# Fitting a minibinder to a Knr4/Smi1-like protein

Our target is a Knr4/Smi1-like domain-containing protein from Capnocytophaga: MEIQIIWQKIREEFEKINPQIGKSFNPPAEEEKIHRLEAITGQKLPEDFKNYLRTFNGQNHQWYEILFVGYNVLLSVDEIISDYEMASEDEEVIDWITPNKIQPSIWNKGWIPFANFNGTQRIFIDLNPTSKGISGQIVQLWSGIDMESDEVVIANSFYEFSQKVLQFLQEKSYEIEDDVINVEWLV

Our starting binder has 63 residues: MRFRAVQRAMARRAYRLLREGDGVLEDVLREIYAIYLENEDDPRVRRFYPRFLRDLYRYYRSR

Predicted structure:
Amino acid sequence: MEIQIIWQKIREEFEKINPQIGKSFNPPAEEEKIHRLEAITGQKLPEDFKNYLRTFNGQNHQWYEILFVGYNVLLSVDEIISDYEMASEDEEVIDWITPNKIQPSIWNKGWIPFANFNGTQRIFIDLNPTSKGISGQIVQLWSGIDMESDEVVIANSFYEFSQKVLQFLQEKSYEIEDDVINVEWLV
Amino acid sequence: MRFRAVQRAMARRAYRLLREGDGVLEDVLREIYAIYLENEDDPRVRRFYPRFLRDLYRYYRSR
């Protein structure tokens, strides 16, 4: 199944649960903005992630009021760039952690965020893992401090992440609390 | 409490602040601190809590 079809189905499932979430998905990102993201990060983005952006440019989350899954909103390209640049100002090294798959830092230039929650956590594509990780693995970190557990690697690619999201929505393997859709593997 | 459950519990309180606004700020901070105190024997919680508060204040002040 192509990534664009997966995300169209993801939106359809959200529309059934909460029409405000379904309506929050933005129109496709402009190609120029996708190219700008690659230029600013110095990274060649995974093709499936670019095709996702060509389907939906994140959410109009109305200042974090309309959540995606757990306590996360999907970022537009402009928000990805802003978050990336803001995170790059944090130079703190995490020297008390011995991670398995993820480099032990608060920030890494190979970390491409695509979801967050008001700056307290990020979901990102990790393009610079350790030798035990996979380039393109999807990581959720809260302020960069739980790397000792490989549980923070929530998928091995953006495609796999997208499949996991569609799967739990279709199977209804989630709980709703205060309009928040919760699953075990994504906070 | 597992560390991810601590993160979720604190995020729930932060989300309440975003939805209800300034009137609940002190209640939310007190509840987050209570979660911290119940779990502070976990070194990940001890490192997470001050950074979570810093990030929440940065966001809250930027509104």
């Amino acid at each position: 199944m192509e990534i664009q079809i997966i995300w169209q189905k993801i939106r359809e499932e959200f529309e059934k649960i909460n029409p405000q979430i379904g309506k929050s998905f933005n129109p496709p990102a402009e190609e120029e903005k996708i190219h700008r993201l690659e230029a600013i990060t110095g990274q060649k983005l995974p093709e499936d992630f670019k095709n996702y952006l060509r389907t939906f440019n994140g959410q109009n989350h109305q200042w974090y009021e309309i959540l995606f899954v757990g306590y996360n909103v999907l970022l537009s390209v402009d928000e990805i760039i802003s978050d990336y640049e803001m995170a790059s100002e944090d130079e703190e090294v995490i020297d008390w952690i011995t991670p398995n798959k993820i480099q032990p830092s608060i920030w890494n230039k190979g970390w491409i965020p695509f979801a967050n929650f008001n700056g307290t956590q990020r979901i990102f594509i990790d393009l610079n893992p350790t030798s035990k990780g996979i380039s393109g693995q999807i990581v959720q970190l809260w302020s960069g401090i739980d790397m000792e557990s490989d549980e923070v690697v929530i998928a091995n690619s953006f495609y796999e992440f997208s499949q996991k999201v569609l799967q739990f929505l279709q199977e209804k393997s989630y709980e709703i609390e205060d309009d928040v859709i919760n699953v075990e593997w994504l906070v | 409490m597992r560390f991810r459950a601590v993160q979720r519990a604190m995020a729930r309180r932060a989300y309440r602040l975003l939805r209800e606004g300034d009137g609940v700020l002190e209640d939310v901070l007190r509840e987050i601190y209570a979660i911290y105190l119940e779990n502070e024997d976990d070194p990940r919680v001890r490192r997470f809590y001050p950074r979570f508060l810093r990030d929440l204040y940065r966001y809250y002040r930027s509104r």

The binder lays helices 1 and 3 across the target's aromatic Y71, F117 and W142, with acidic target residues around the edges. Every structure and binding outcome you'll see is computed, not measured. Each candidate makes a few swaps in the parent sequence, meaning the best design so far.

## Around the target's W142

We begin with R4→K and F52→Y. In helix 1, R4 hydrogen-bonds to target Q140 and touches V187; in helix 3, F52 rests on target T120 and W142.

Of the two designs, the better predicted binder is the candidate, by far, and it becomes the parent sequence. K4 keeps V187 and bonds to the target's E151 backbone, while Y52 keeps both neighbours. Its hydroxyl may suit a partly polar surface, but either swap could be responsible.

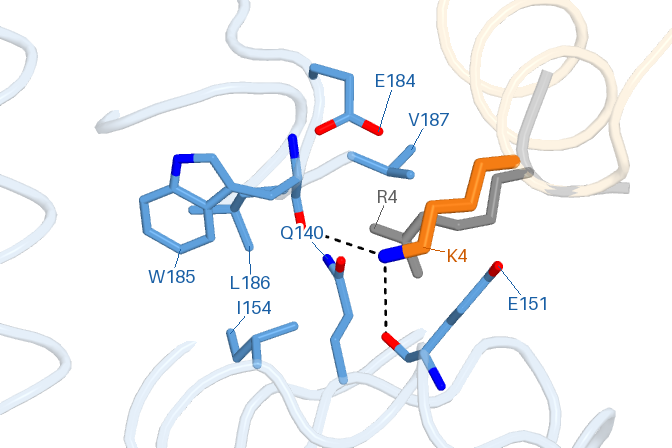
R4→K near target Q140, E151 and V187, with the old side chain gray, the new one orange and target residues blue. Each close-up shows one of several predicted models, with close polar atoms joined by dashes; a bond that most other predictions lack is treated as absent in the text.

Next come Q7→T and R8→S. Q7 lies against target W142, while R8 touches target V187 and bonds to the V183 backbone.

These swaps are expected to weaken the complex greatly, so we drop them. Both shorter residues keep their packing partners, but the backbone bond disappears, suggesting that reach matters here.

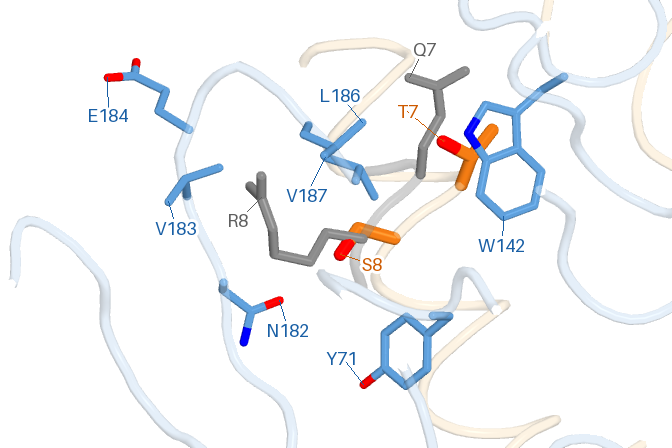
Q7→T and R8→S beside target W142, V183 and V187.

Now consider F3→Y and Y52→I. F3 touches target D146, and Y52 spans target T120 and W142.

Predicted affinity declines from the parent sequence. Y3 still meets D146, but I52 reaches only W142. A branched side chain probably cannot cover what the ring does.

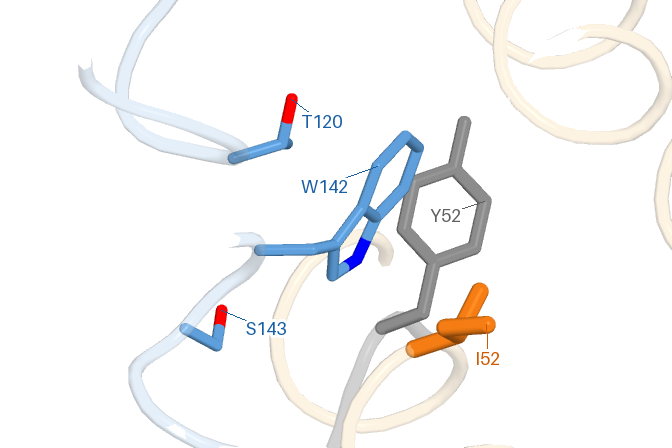
Y52→I with target T120, W142 and S143.

What about R47→I and R51→M? In helix 3, R47 leans on target W96, while R51 forms a salt bridge with target E92 and touches I106 and S143.

Of the two, the parent sequence is the better predicted binder. Both new residues reach target I145, but the added packing apparently cannot repay the lost salt bridge.

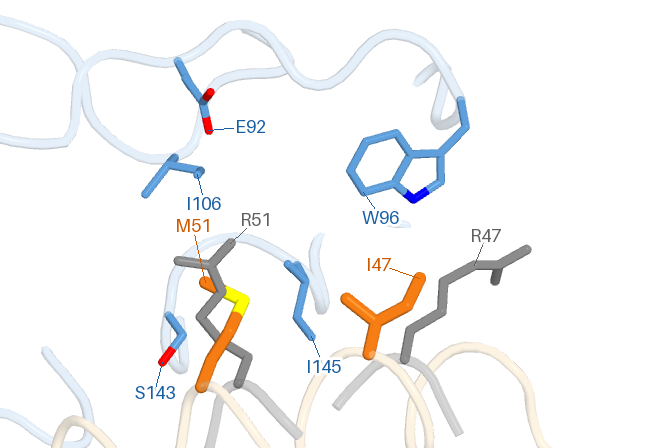
R47→I and R51→M among target E92, W96 and I145.

## The Y71 and F117 patch, and across to helix 3

Take Y15→S with Y52→F. Y15, in helix 1, nestles among target L67, Y71, F117 and V180 and bonds to the E65 backbone. Y52 covers target T120 and W142.

We expect a much weaker complex from this pair. The model cannot place the binder reliably, so we can only infer that serine leaves a hydrophobic patch uncovered.

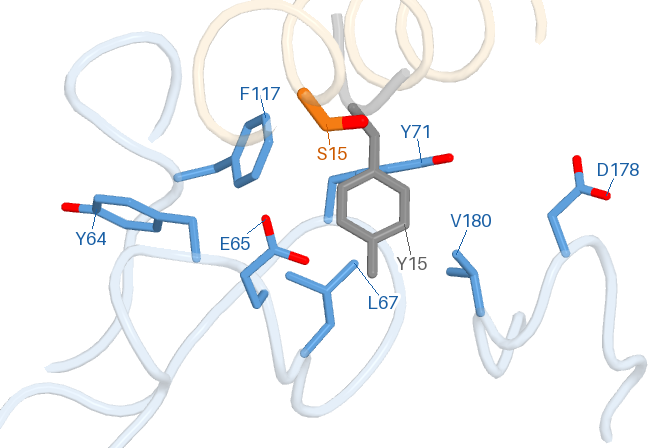
Y15→S facing target L67, Y71 and F117.

This candidate combines R12→Y, D55→L and Y59→S. R12 pairs with target E177 and D178. In helix 3, D55 bonds to target S143, and Y59 touches target W63, Y64 and N118.

Predicted affinity falls steeply, and no trustworthy pose emerges. Removing a charge partner and a broad ring together may be too much, though we cannot divide the blame.

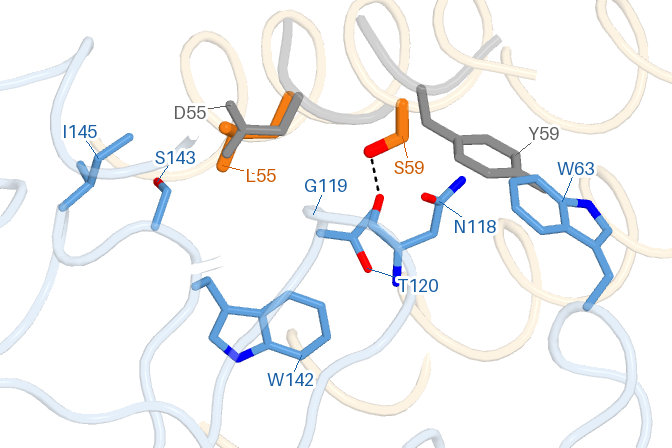
Y59→S and D55→L near target W63, N118 and S143.

Now try Y15→V and Y52→I, replacing the rings on the target's F117 patch and its W142, respectively.

The better predicted binder is the parent sequence, by a wide margin. The candidate's placement is uncertain. I52 fared less badly alongside Y3, which hints that valine is too short for position 15.

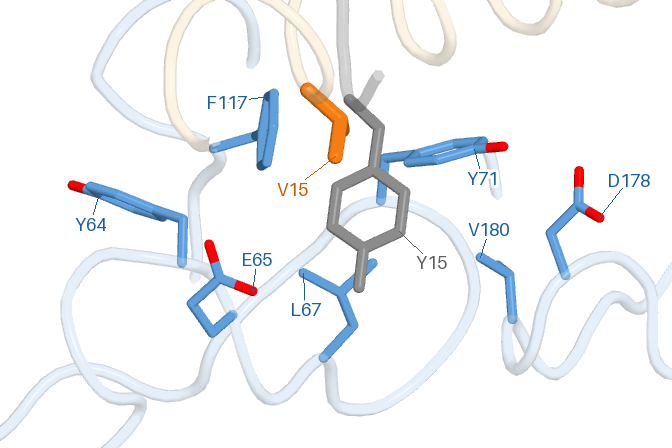
Y15→V with target L67, Y71, F117 and V180.

Next we pair A11→T with R47→I. Little A11 sits between target Y71 and W142, and R47 lies on target W96.

The pair is expected to weaken the complex. T11 trades W142 for target F117, while I47 keeps W96 without the charge. Extra bulk at 11 may nudge helix 1, since binder Y15 also loses its backbone bond.

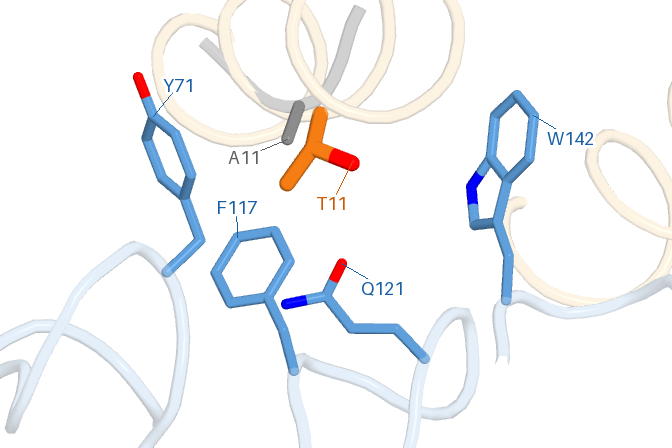
A11→T amid target Y71, F117 and W142.

At those same contacts, consider A11→I and R47→I, plus R51→Y, which replaces the partner of target E92.

Computed affinity drops sharply from the parent sequence. We have no dependable pose to inspect, but crowding at 11 and lost positive charge are both plausible causes.

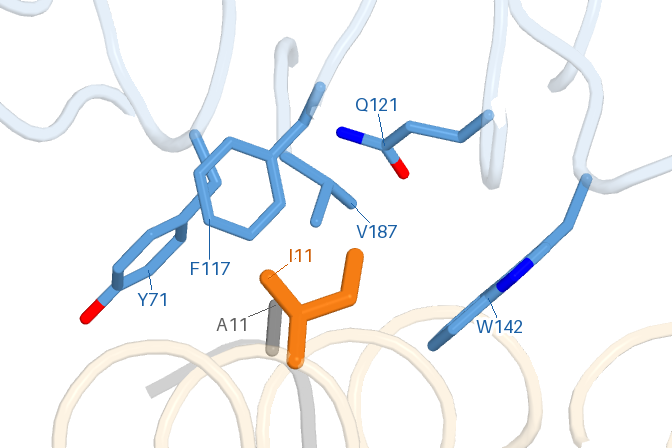
A11→I beside target Y71, F117 and W142.

Along helix 3, we try R51→F, Y52→F and D55→S. On the target, R51 pairs with E92, Y52 covers T120 and W142, and D55 bonds to S143.

Of the two, the parent sequence is predicted to bind far better. F52 keeps its packing and S55 finds the target's G119 backbone, but F51 cannot make the salt bridge, which is probably part of the cost.

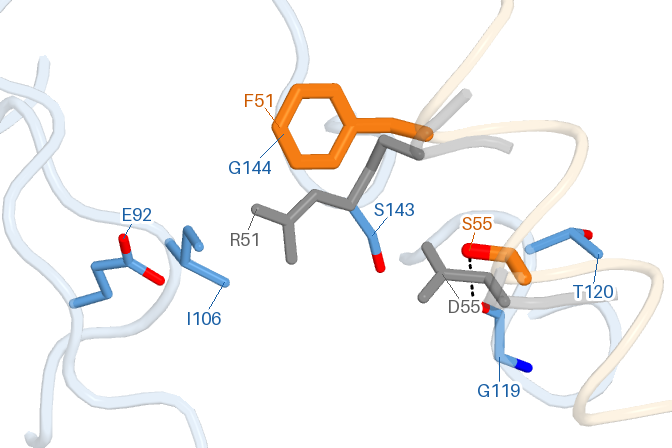
R51→F and D55→S near target E92, G119 and S143.

## The acidic rim and the aromatic centre

Our parent sequence still carries only K4 and Y52. Now come Y15→H, on the target's F117 patch, and R58→K, at a helix 3 position with no stable target contact.

These swaps are expected to strengthen the complex, and we keep both. H15 retains target L67, Y71 and F117 and bonds to the Y64 backbone. K58 forms salt bridges with target E89 and D90. That charge pairing looks helpful, although neither swap is tested alone.

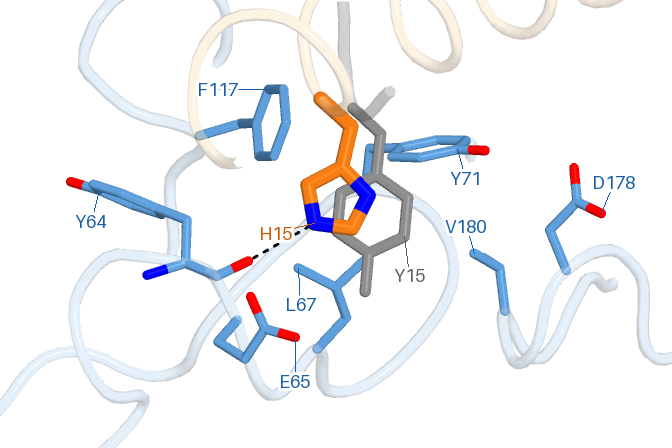
Y15→H with target Y64, L67, Y71 and F117.

Consider R54→Q, D55→L and R63→Q. R54 pairs with target D90 and E92. D55 bonds to target S143 but sits near the like charge of D90, and the terminal R63 touches target W63.

Predicted affinity is about unchanged, so the parent sequence stays. Neither glutamine holds a target contact, while L55 rests against target T120 and S143. Relief from repulsion may offset the lost salt bridges.

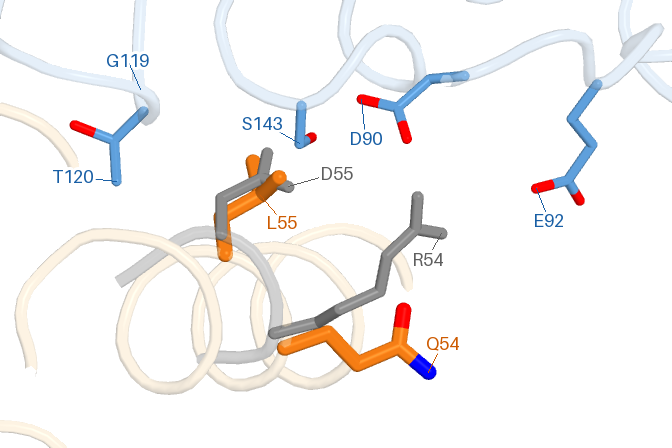
R54→Q and D55→L beside target D90, E92 and S143.

Then we have R51→L and Y52→R. R51 meets target E92 and I145; Y52 covers target T120 and W142.

The better predicted binder is, by far, the parent sequence. R52 bonds to the target backbone at G119 and T120, and L51 touches target I106. But the salt bridge is gone and binder A11 leaves W142, suggesting a poorer overall fit despite the new bonds.

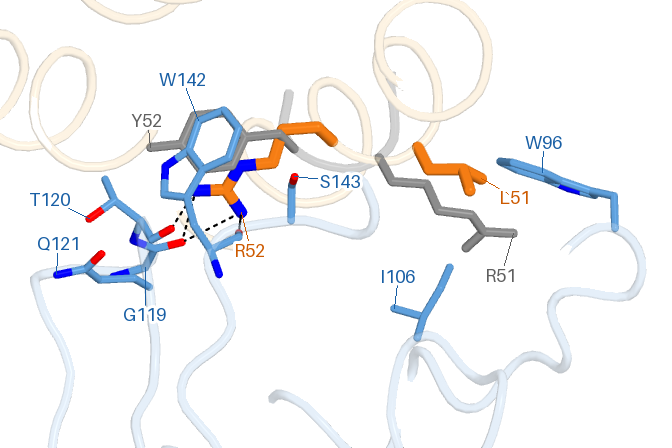
R51→L and Y52→R near target I106, T120 and W142, with the old binder laid onto the new pose.

Now take Q7→R, A14→T and Y60→H. Q7 lies on target W142, while A14 and Y60 only graze target F117 and N118, respectively.

Predicted affinity improves, and all three carry forward. R7 stays on W142, T14 settles against F117, and H60 remains peripheral. Fuller packing could explain this, as could a positive charge beside an aromatic ring on an acidic target.

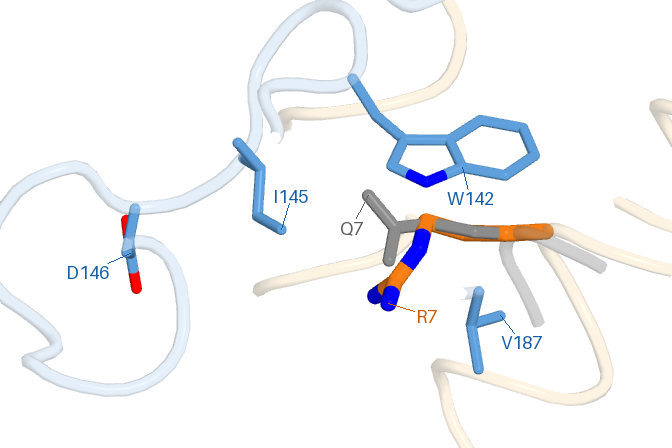
Q7→R with target W142, I145 and D146.

We turn to H15→L and D55→A. H15 covers the target's F117 patch and bonds to its Y64 backbone. D55 bonds to target S143, still close to D90.

The pair is expected to strengthen the complex, and we adopt it. Both hydrogen bonds go, yet L15 keeps the patch, A55 keeps target T120, and binder R19 now bonds to the target's Y64 and E65 backbone. Hydrophobic fit and reduced repulsion are the likely reasons.

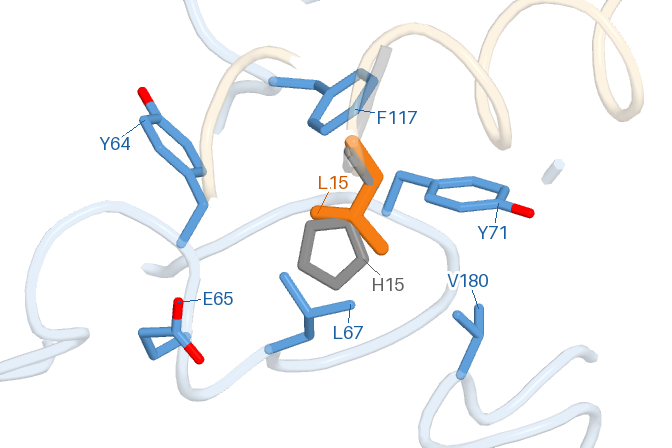
H15→L among target Y64, L67, Y71 and F117.

## The whole interface

That gives our best design, predicted to bind far better than the start: MRFKAVRRAMARRTLRLLREGDGVLEDVLREIYAIYLENEDDPRVRRFYPRYLRALYKYHRSR

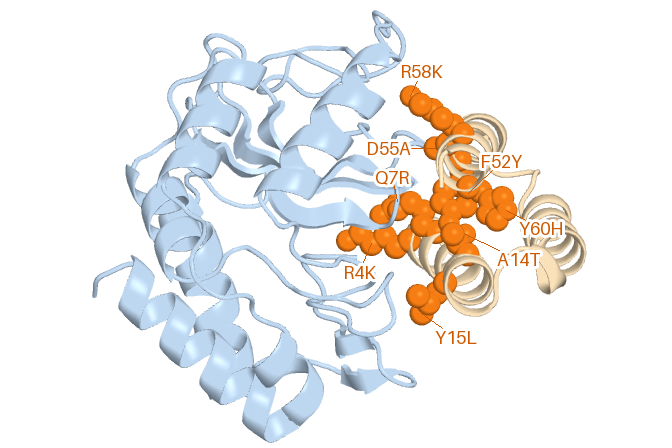
The final complex, with the target pale blue, the binder pale orange and side chains that differ from the start as orange spheres.

So what does this target want? Our swaps always travel together, so each preference is an inference. On binder helix 1, the predictions favor a small alanine at 11 and enough side chain at 15, such as leucine, to cover target L67, Y71 and F117. Binder R7, T14 and L18 extend the packing. On helix 3, they favor tyrosine at 52, beside F48 on target W142, and an uncharged alanine at 55.

Around that centre, they favor positive residues facing the target's acids, as binder R12, R19, R47, R51, R54 and K58 do. They argue against enlarging 11, shortening 7 and 8 together, shrinking 15 to serine or valine, replacing Y52, or trading the charges at 47 and 51 for hydrophobic bulk.